# Fitting a nanobody to a glutaredoxin domain

How do you grip a surface that mixes grease with charge? Our target, a glutaredoxin domain-containing protein from the bacterial candidate phyla, presents a helix where leucines and a phenylalanine sit among acidic side chains, with more charges on the nearby strands and loops. A binder has to cover the oily parts while compensating any charged group it takes out of water.

Here is the target: MKRVLLYTMAGNADGEAALAFFQARGTRVDVRDVGRDGGATLECFDLAGRLVVPTVVIDGRVFFGFGANREEIEPLLHT

And here is our starting nanobody, 124 residues long: QVQLQESGGGLVQAGGSLRLSCTTSGFTSISGTISWFRQAPGEEREFVGAINVIIGTSDYADSVKGRFTISRDNAKNTFYLQMNSLKTEDTAVYYCAKFNPGGILRRAESYAYWGQGTQVTVSS

I number each chain sequentially, without an antibody numbering scheme. All the structures and effects on binding are computed estimates, and none has been tested experimentally.

At the start, the binder's T33, in CDR1, hydrogen bonds to target D46. CDR2 covers target L42 and F45, while CDR3 stretches from the helix to target R32. Each trial mutates the current lead, meaning the best design so far.

## Trial 1: Position 102

If I had to sum up the prediction for G to D at position 102 in a word, it'd be worse. This CDR3 glycine grazes target L5 and L47, and the aspartate variant cannot be placed reliably. I suspect a carboxylate is unwelcome beside those leucines. We keep the glycine.

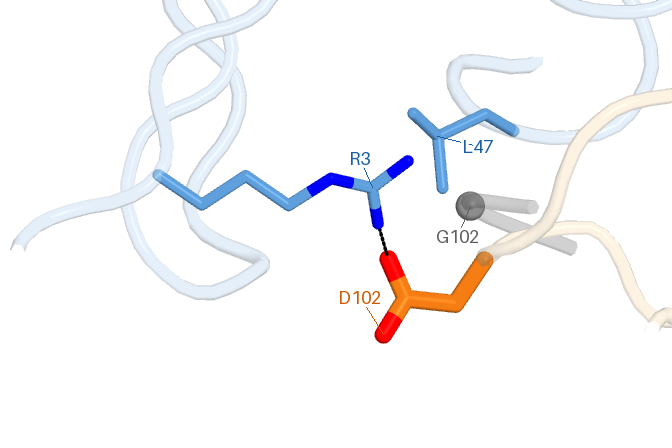
G to D at position 102 near target R3 and L47, with the old side chain gray, the new one orange and target residues blue. Throughout, dashed lines are the polar contacts of just the one model drawn; the description keeps to bonds found in a majority of the models.

## Trial 2: Positions 57 and 99

Introducing T to V at position 57 and F to Y at position 99 keeps predicted affinity about the same. In CDR2, valine rests on target L42 as threonine does; in CDR3, either ring lies against target E43 and D46. The binder's P101 gains contact with target D46, but these similar shapes seem to do similar jobs, and neither mutation is kept.

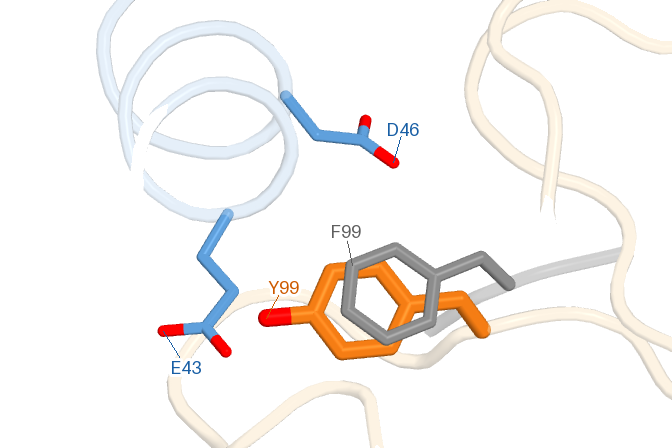
F to Y at position 99, beside target E43 and D46.

## Trial 3: Positions 31 and 105

With S to N at position 31 and L to D at position 105, predicted binding weakens. The binder's S31, in CDR1, has no steady partner, whereas L105, in CDR3, nestles against target L42 and E43, with a backbone hydrogen bond to the latter. The variant has no dependable pose. An acid beside that glutamate is my suspect, though the mutations aren't separated.

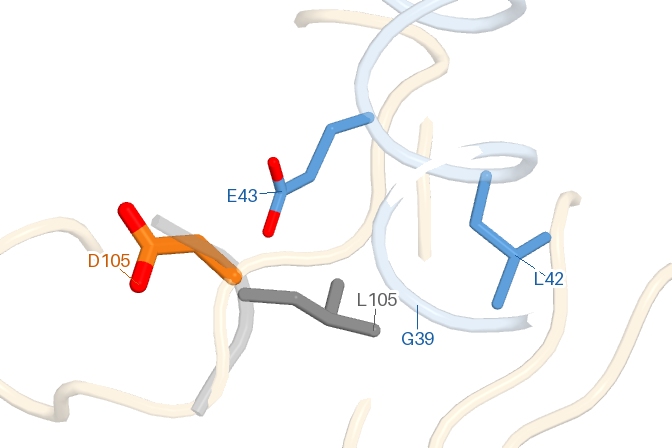
L to D at position 105, laid onto the earlier pose with target G39, L42 and E43.

## Trial 4: Position 105

We try L to F at position 105; binding to the target drops, per the model. Leucine's fit against target L42 and E43 gives way to an uncertain placement. Phenylalanine is hydrophobic too, so I infer that shape matters here, and a broad, rigid ring substitutes poorly for a branched chain.

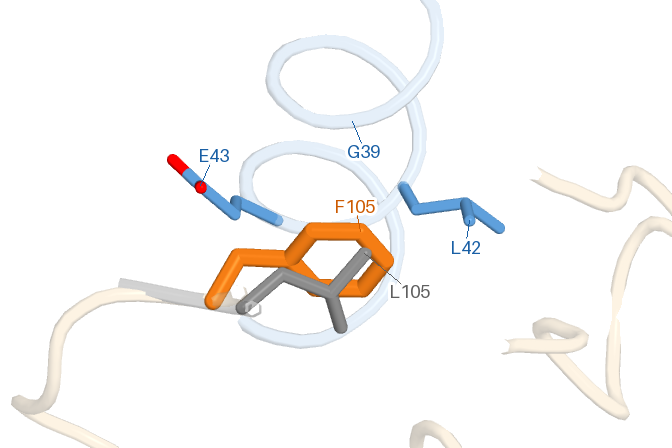
L to F at position 105, overlaid on the earlier pose beside target G39, L42 and E43.

## Trial 5: Position 58

Per the model, S to G at position 58 probably does not alter affinity much. This CDR2 residue only brushes target L42 either way, suggesting its side chain contributes little. The binder's I104 picks up contact with target L5, but the starting design remains the current lead.

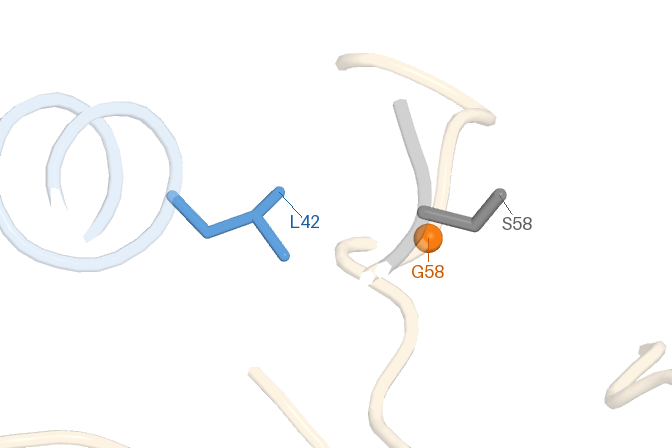
S to G at position 58, next to target L42.

## Trial 6: Position 101

My one-word summary of the prediction for P to W at position 101 is worse. The CDR3 proline leans on target L47, while the tryptophan variant finds no convincing arrangement. Proline restrains a loop and tryptophan needs much more room, so either lost rigidity or crowding could be responsible.

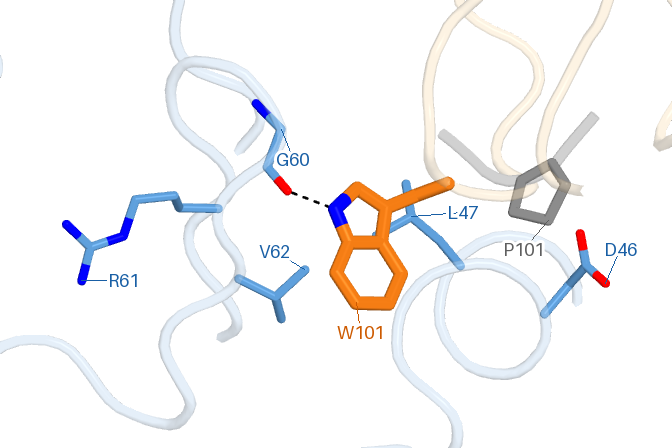
P to W at position 101, among target D46, L47, G60, R61 and V62.

## Trial 7: Positions 57 and 99

Introducing T to I at position 57 and F to Y at position 99 raises predicted affinity. Where threonine sits against target L42, isoleucine only skims G38, T41 and L42. Tyrosine keeps the ring's contact with target D46 but loses E43. Elsewhere, binder I104 gains target L5, binder T33 loses its backbone hydrogen bond to target D46, and binder D59 leaves target G38.

Those contacts don't explain the gain. The only difference from trial 2 is isoleucine for valine, which points to position 57, at least alongside tyrosine. Both mutations go forward in the current lead.

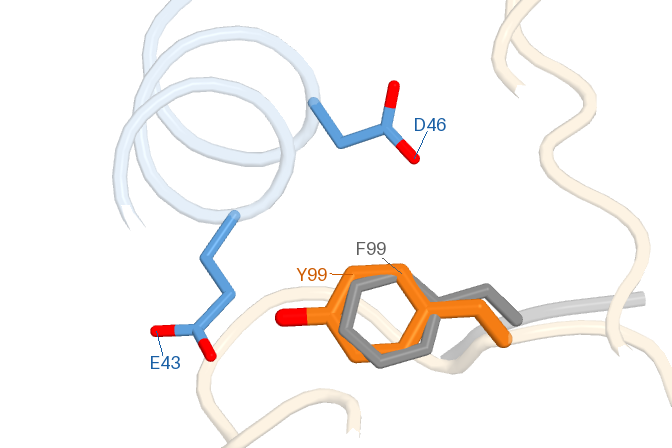
F to Y at position 99, shown with target E43 and D46.

## Trial 8: Positions 33 and 57

With T to L at position 33 and I to N at position 57, modeled binding weakens sharply, and the pose becomes unreliable. The binder's T33 touches target L42 and hydrogen bonds to D46, a bond leucine's side chain cannot make. Asparagine meanwhile puts a polar amide where isoleucine skims target L42. Either could hurt.

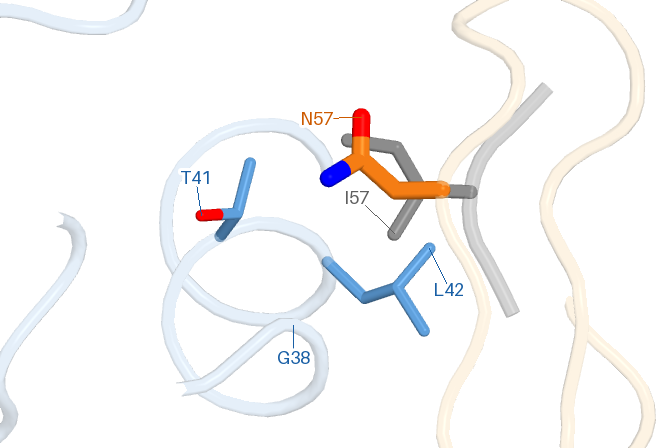
I to N at position 57, near target G38, T41 and L42.

## Trial 9: Positions 33 and 102

We try T to K at position 33 with G to D at position 102; binding drops steeply, per the model. Lysine might seem a natural partner for target D46, but it may be too long for threonine's place beside target L42. The aspartate, replacing a glycine near target L5 and L47, is already unfavorable alone. Without a trustworthy pose, I can't divide the blame.

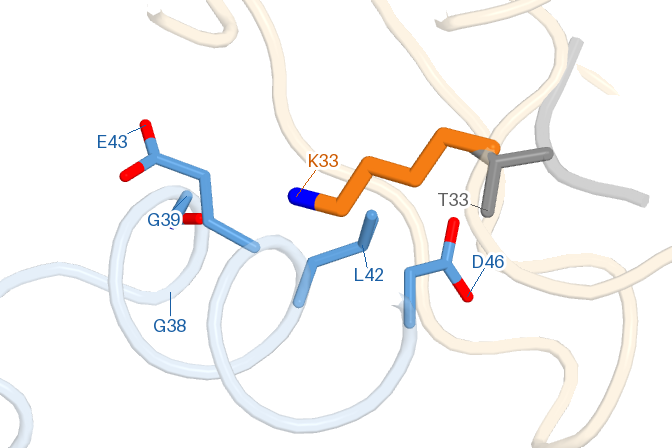
T to K at position 33, laid onto the earlier pose with target G38, G39, L42, E43 and D46.

## Trial 10: Position 104

Per the model, I to R at position 104 probably boosts affinity, and by a large margin. This CDR3 isoleucine lies against target L5, D30 and R32, an oily group in largely charged surroundings. Arginine forms salt bridges with target D30 and D37 while still resting against R32. Those bridges apparently outweigh having two positive charges close together.

The neighbors adjust too. The binder's I57 reaches target F45, its D59 hydrogen bonds to the backbone of target G39, and its G102 gains a backbone hydrogen bond to target R32. Like charges separate, binder D59 from target D37 and binder R107 from target R3, although binder P101 loses its hold on target L47. We carry R104 into the current lead.

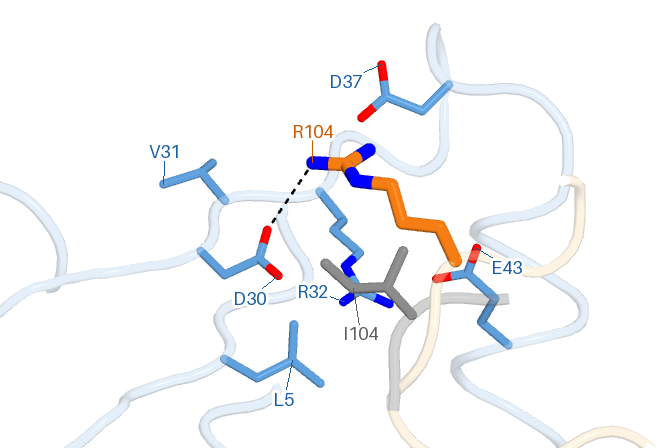
I to R at position 104, surrounded by target L5, D30, V31, R32, D37 and E43.

## Trial 11: Positions 50 and 103

If I had to sum up A to V at position 50 with G to E at position 103, the prediction would be far worse. Position 50, in CDR2, still just grazes target L42. In CDR3, glutamate keeps glycine's backbone hydrogen bond to target R32 and adds a salt bridge to R3. But binder N52 and D59 lose their hydrogen bonds to target D46 and G39, and binder I57 leaves target F45. The new bridge seems unable to pay for a disturbed CDR2, whichever mutation disturbs it.

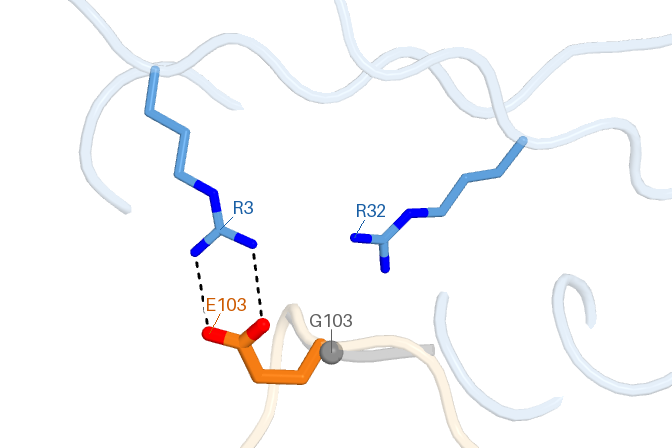
G to E at position 103, with target R3 and R32.

## Trial 12: Positions 102 and 105

Introducing G to A at position 102 and L to K at position 105 greatly lowers expected affinity. In the current lead, G102 bonds to target R32, and L105 fits against target G39, L42 and E43; the variant's contacts are uncertain. Lysine could in principle pair with that glutamate, but I suspect losing leucine's fit matters more. Alanine may contribute as well.

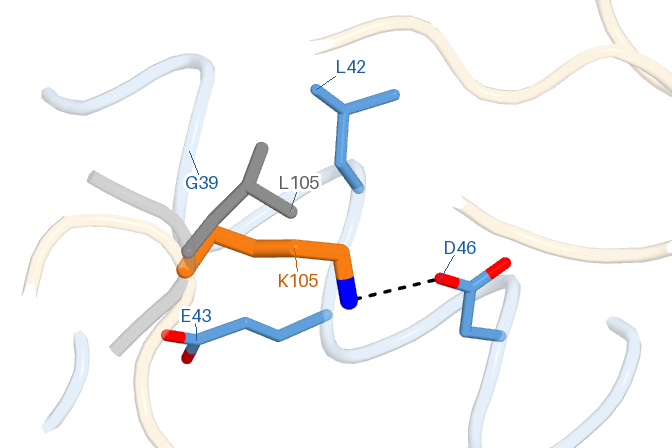
L to K at position 105, near target G39, L42, E43 and D46.

## Trial 13: Positions 33 and 52

With T to N at position 33 and N to K at position 52, computed binding weakens severely. Both original residues touch target L42 and hydrogen bond to D46, and replacing them leaves no credible pose. The newcomers can donate hydrogen bonds too, so reach and geometry probably matter beyond polarity alone.

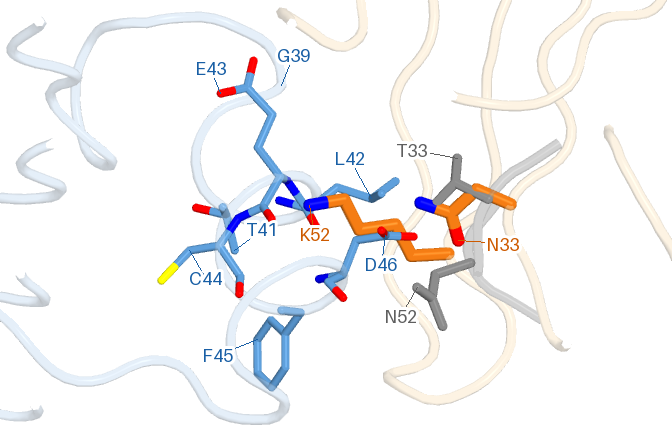
T to N at position 33 and N to K at position 52, overlaid on the earlier pose with target G39 and T41 through D46.

## Trial 14: Positions 52 and 57

We try N to S at position 52 with I to V at position 57; binding holds steady, per the model. Serine gives up asparagine's hydrogen bond to target D46 and scarcely reaches L42, while valine preserves contact with target L42 and F45. That bond therefore looks dispensable here. The current lead stays.

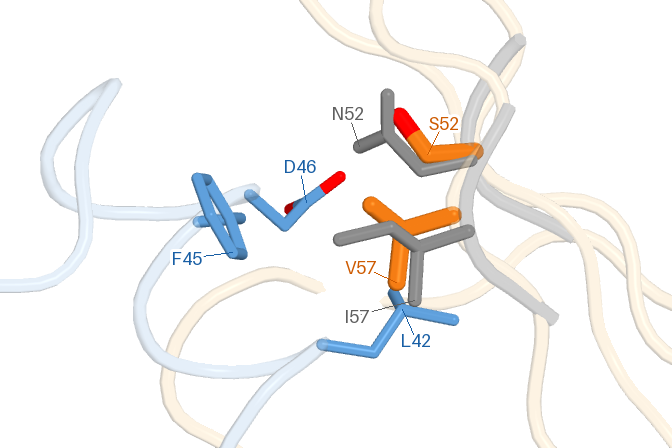
N to S at position 52 and I to V at position 57, beside target L42, F45 and D46.

## Trial 15: Position 102

Per the model, G to Y at position 102 probably leaves affinity about where it is. Tyrosine retains the backbone hydrogen bond to target R32 and adds contact with L47. There is evidently room, suggesting that aspartate's trouble in trial 1 comes from charge rather than size. We stay with glycine.

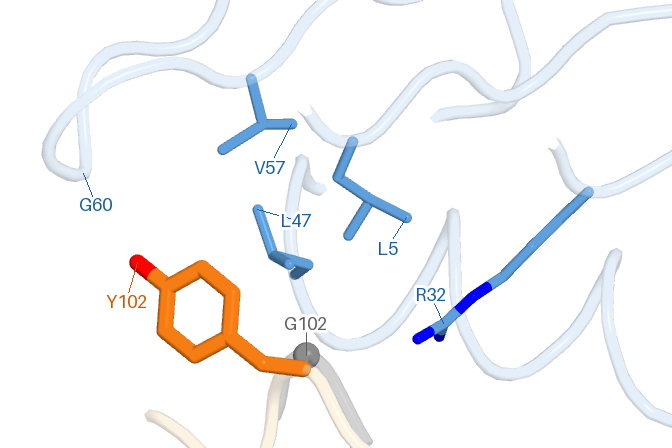
G to Y at position 102, among target L5, R32, L47, V57 and G60.

## Trial 16: Positions 51 and 99

Summing up I to M at position 51 with Y to N at position 99, I'd call the prediction far worse. The binder's I51, in CDR2, hardly meets target L42, whereas Y99 lies against target D46. The variant can't be positioned with confidence. Removing the ring may leave a gap, though methionine could also unsettle CDR2.

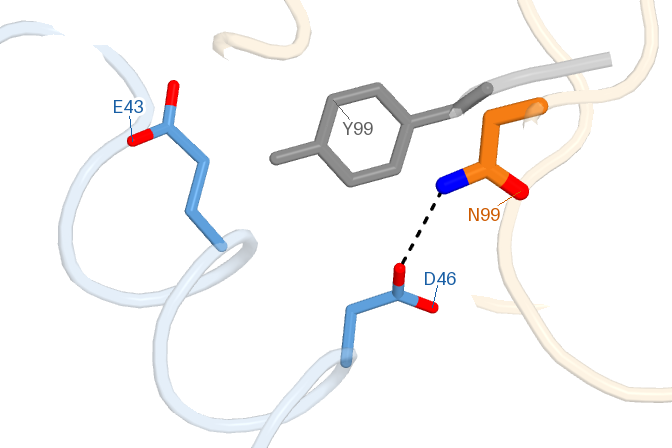
Y to N at position 99, near target E43 and D46.

## Trial 17: Positions 54 and 99

Introducing I to R at position 54 and Y to F at position 99 keeps predicted affinity roughly level. In CDR2, I54 now has no steady contact, and arginine merely brushes target F45 and G49. Phenylalanine keeps target D46 and regains E43, while binder D59 loses its hydrogen bond to target G39. Tyrosine's hydroxyl appears optional, and neither mutation is kept.

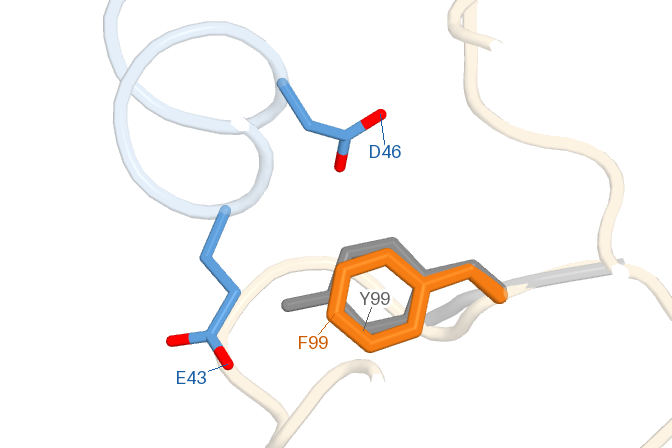
Y to F at position 99, beside target E43 and D46.

## What this target wants

The best design comes from trial 10 and carries T to I at position 57, F to Y at position 99 and I to R at position 104. It is predicted to bind far better than the start, with moderate confidence in the modeled interface.

Here is its sequence: QVQLQESGGGLVQAGGSLRLSCTTSGFTSISGTISWFRQAPGEEREFVGAINVIIGISDYADSVKGRFTISRDNAKNTFYLQMNSLKTEDTAVYYCAKYNPGGRLRRAESYAYWGQGTQVTVSS

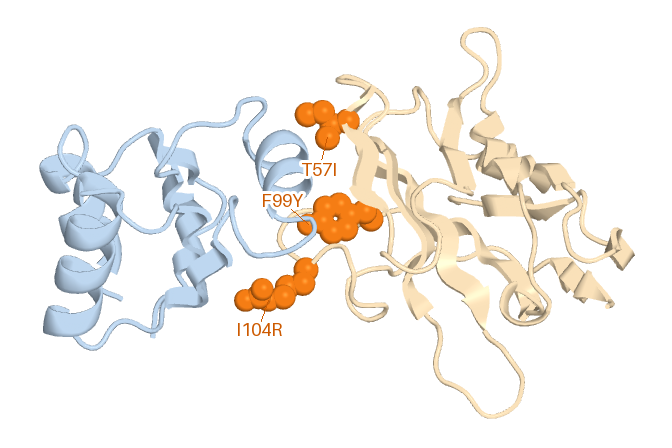
The whole final complex, with the target pale blue, the binder pale orange and side chains that differ from the start as orange spheres.

The predictions favor arginine at binder position 104, bridging target D30 and D37, the clearest gain from a single mutation. Beside it, binder positions 102 and 103 make backbone hydrogen bonds to target R32.

Along the helix, they favor compact threonine at binder position 33, bonding to target D46, and an aromatic ring at 99 against that same aspartate. Leucine at 105 suits target L42 and E43. Branched hydrophobic side chains at 55 and 57 cover target F45, with 57 also reaching L42. Binder positions 54 and 58 look more forgiving.

They argue against aspartate at 102, tryptophan at 101 and phenylalanine at 105. From paired mutations, and so less certainly, they also discourage charge at 105, larger residues at 33 and losing the ring at 99. And they caution against buying a new salt bridge at the cost of the existing fit around the helix.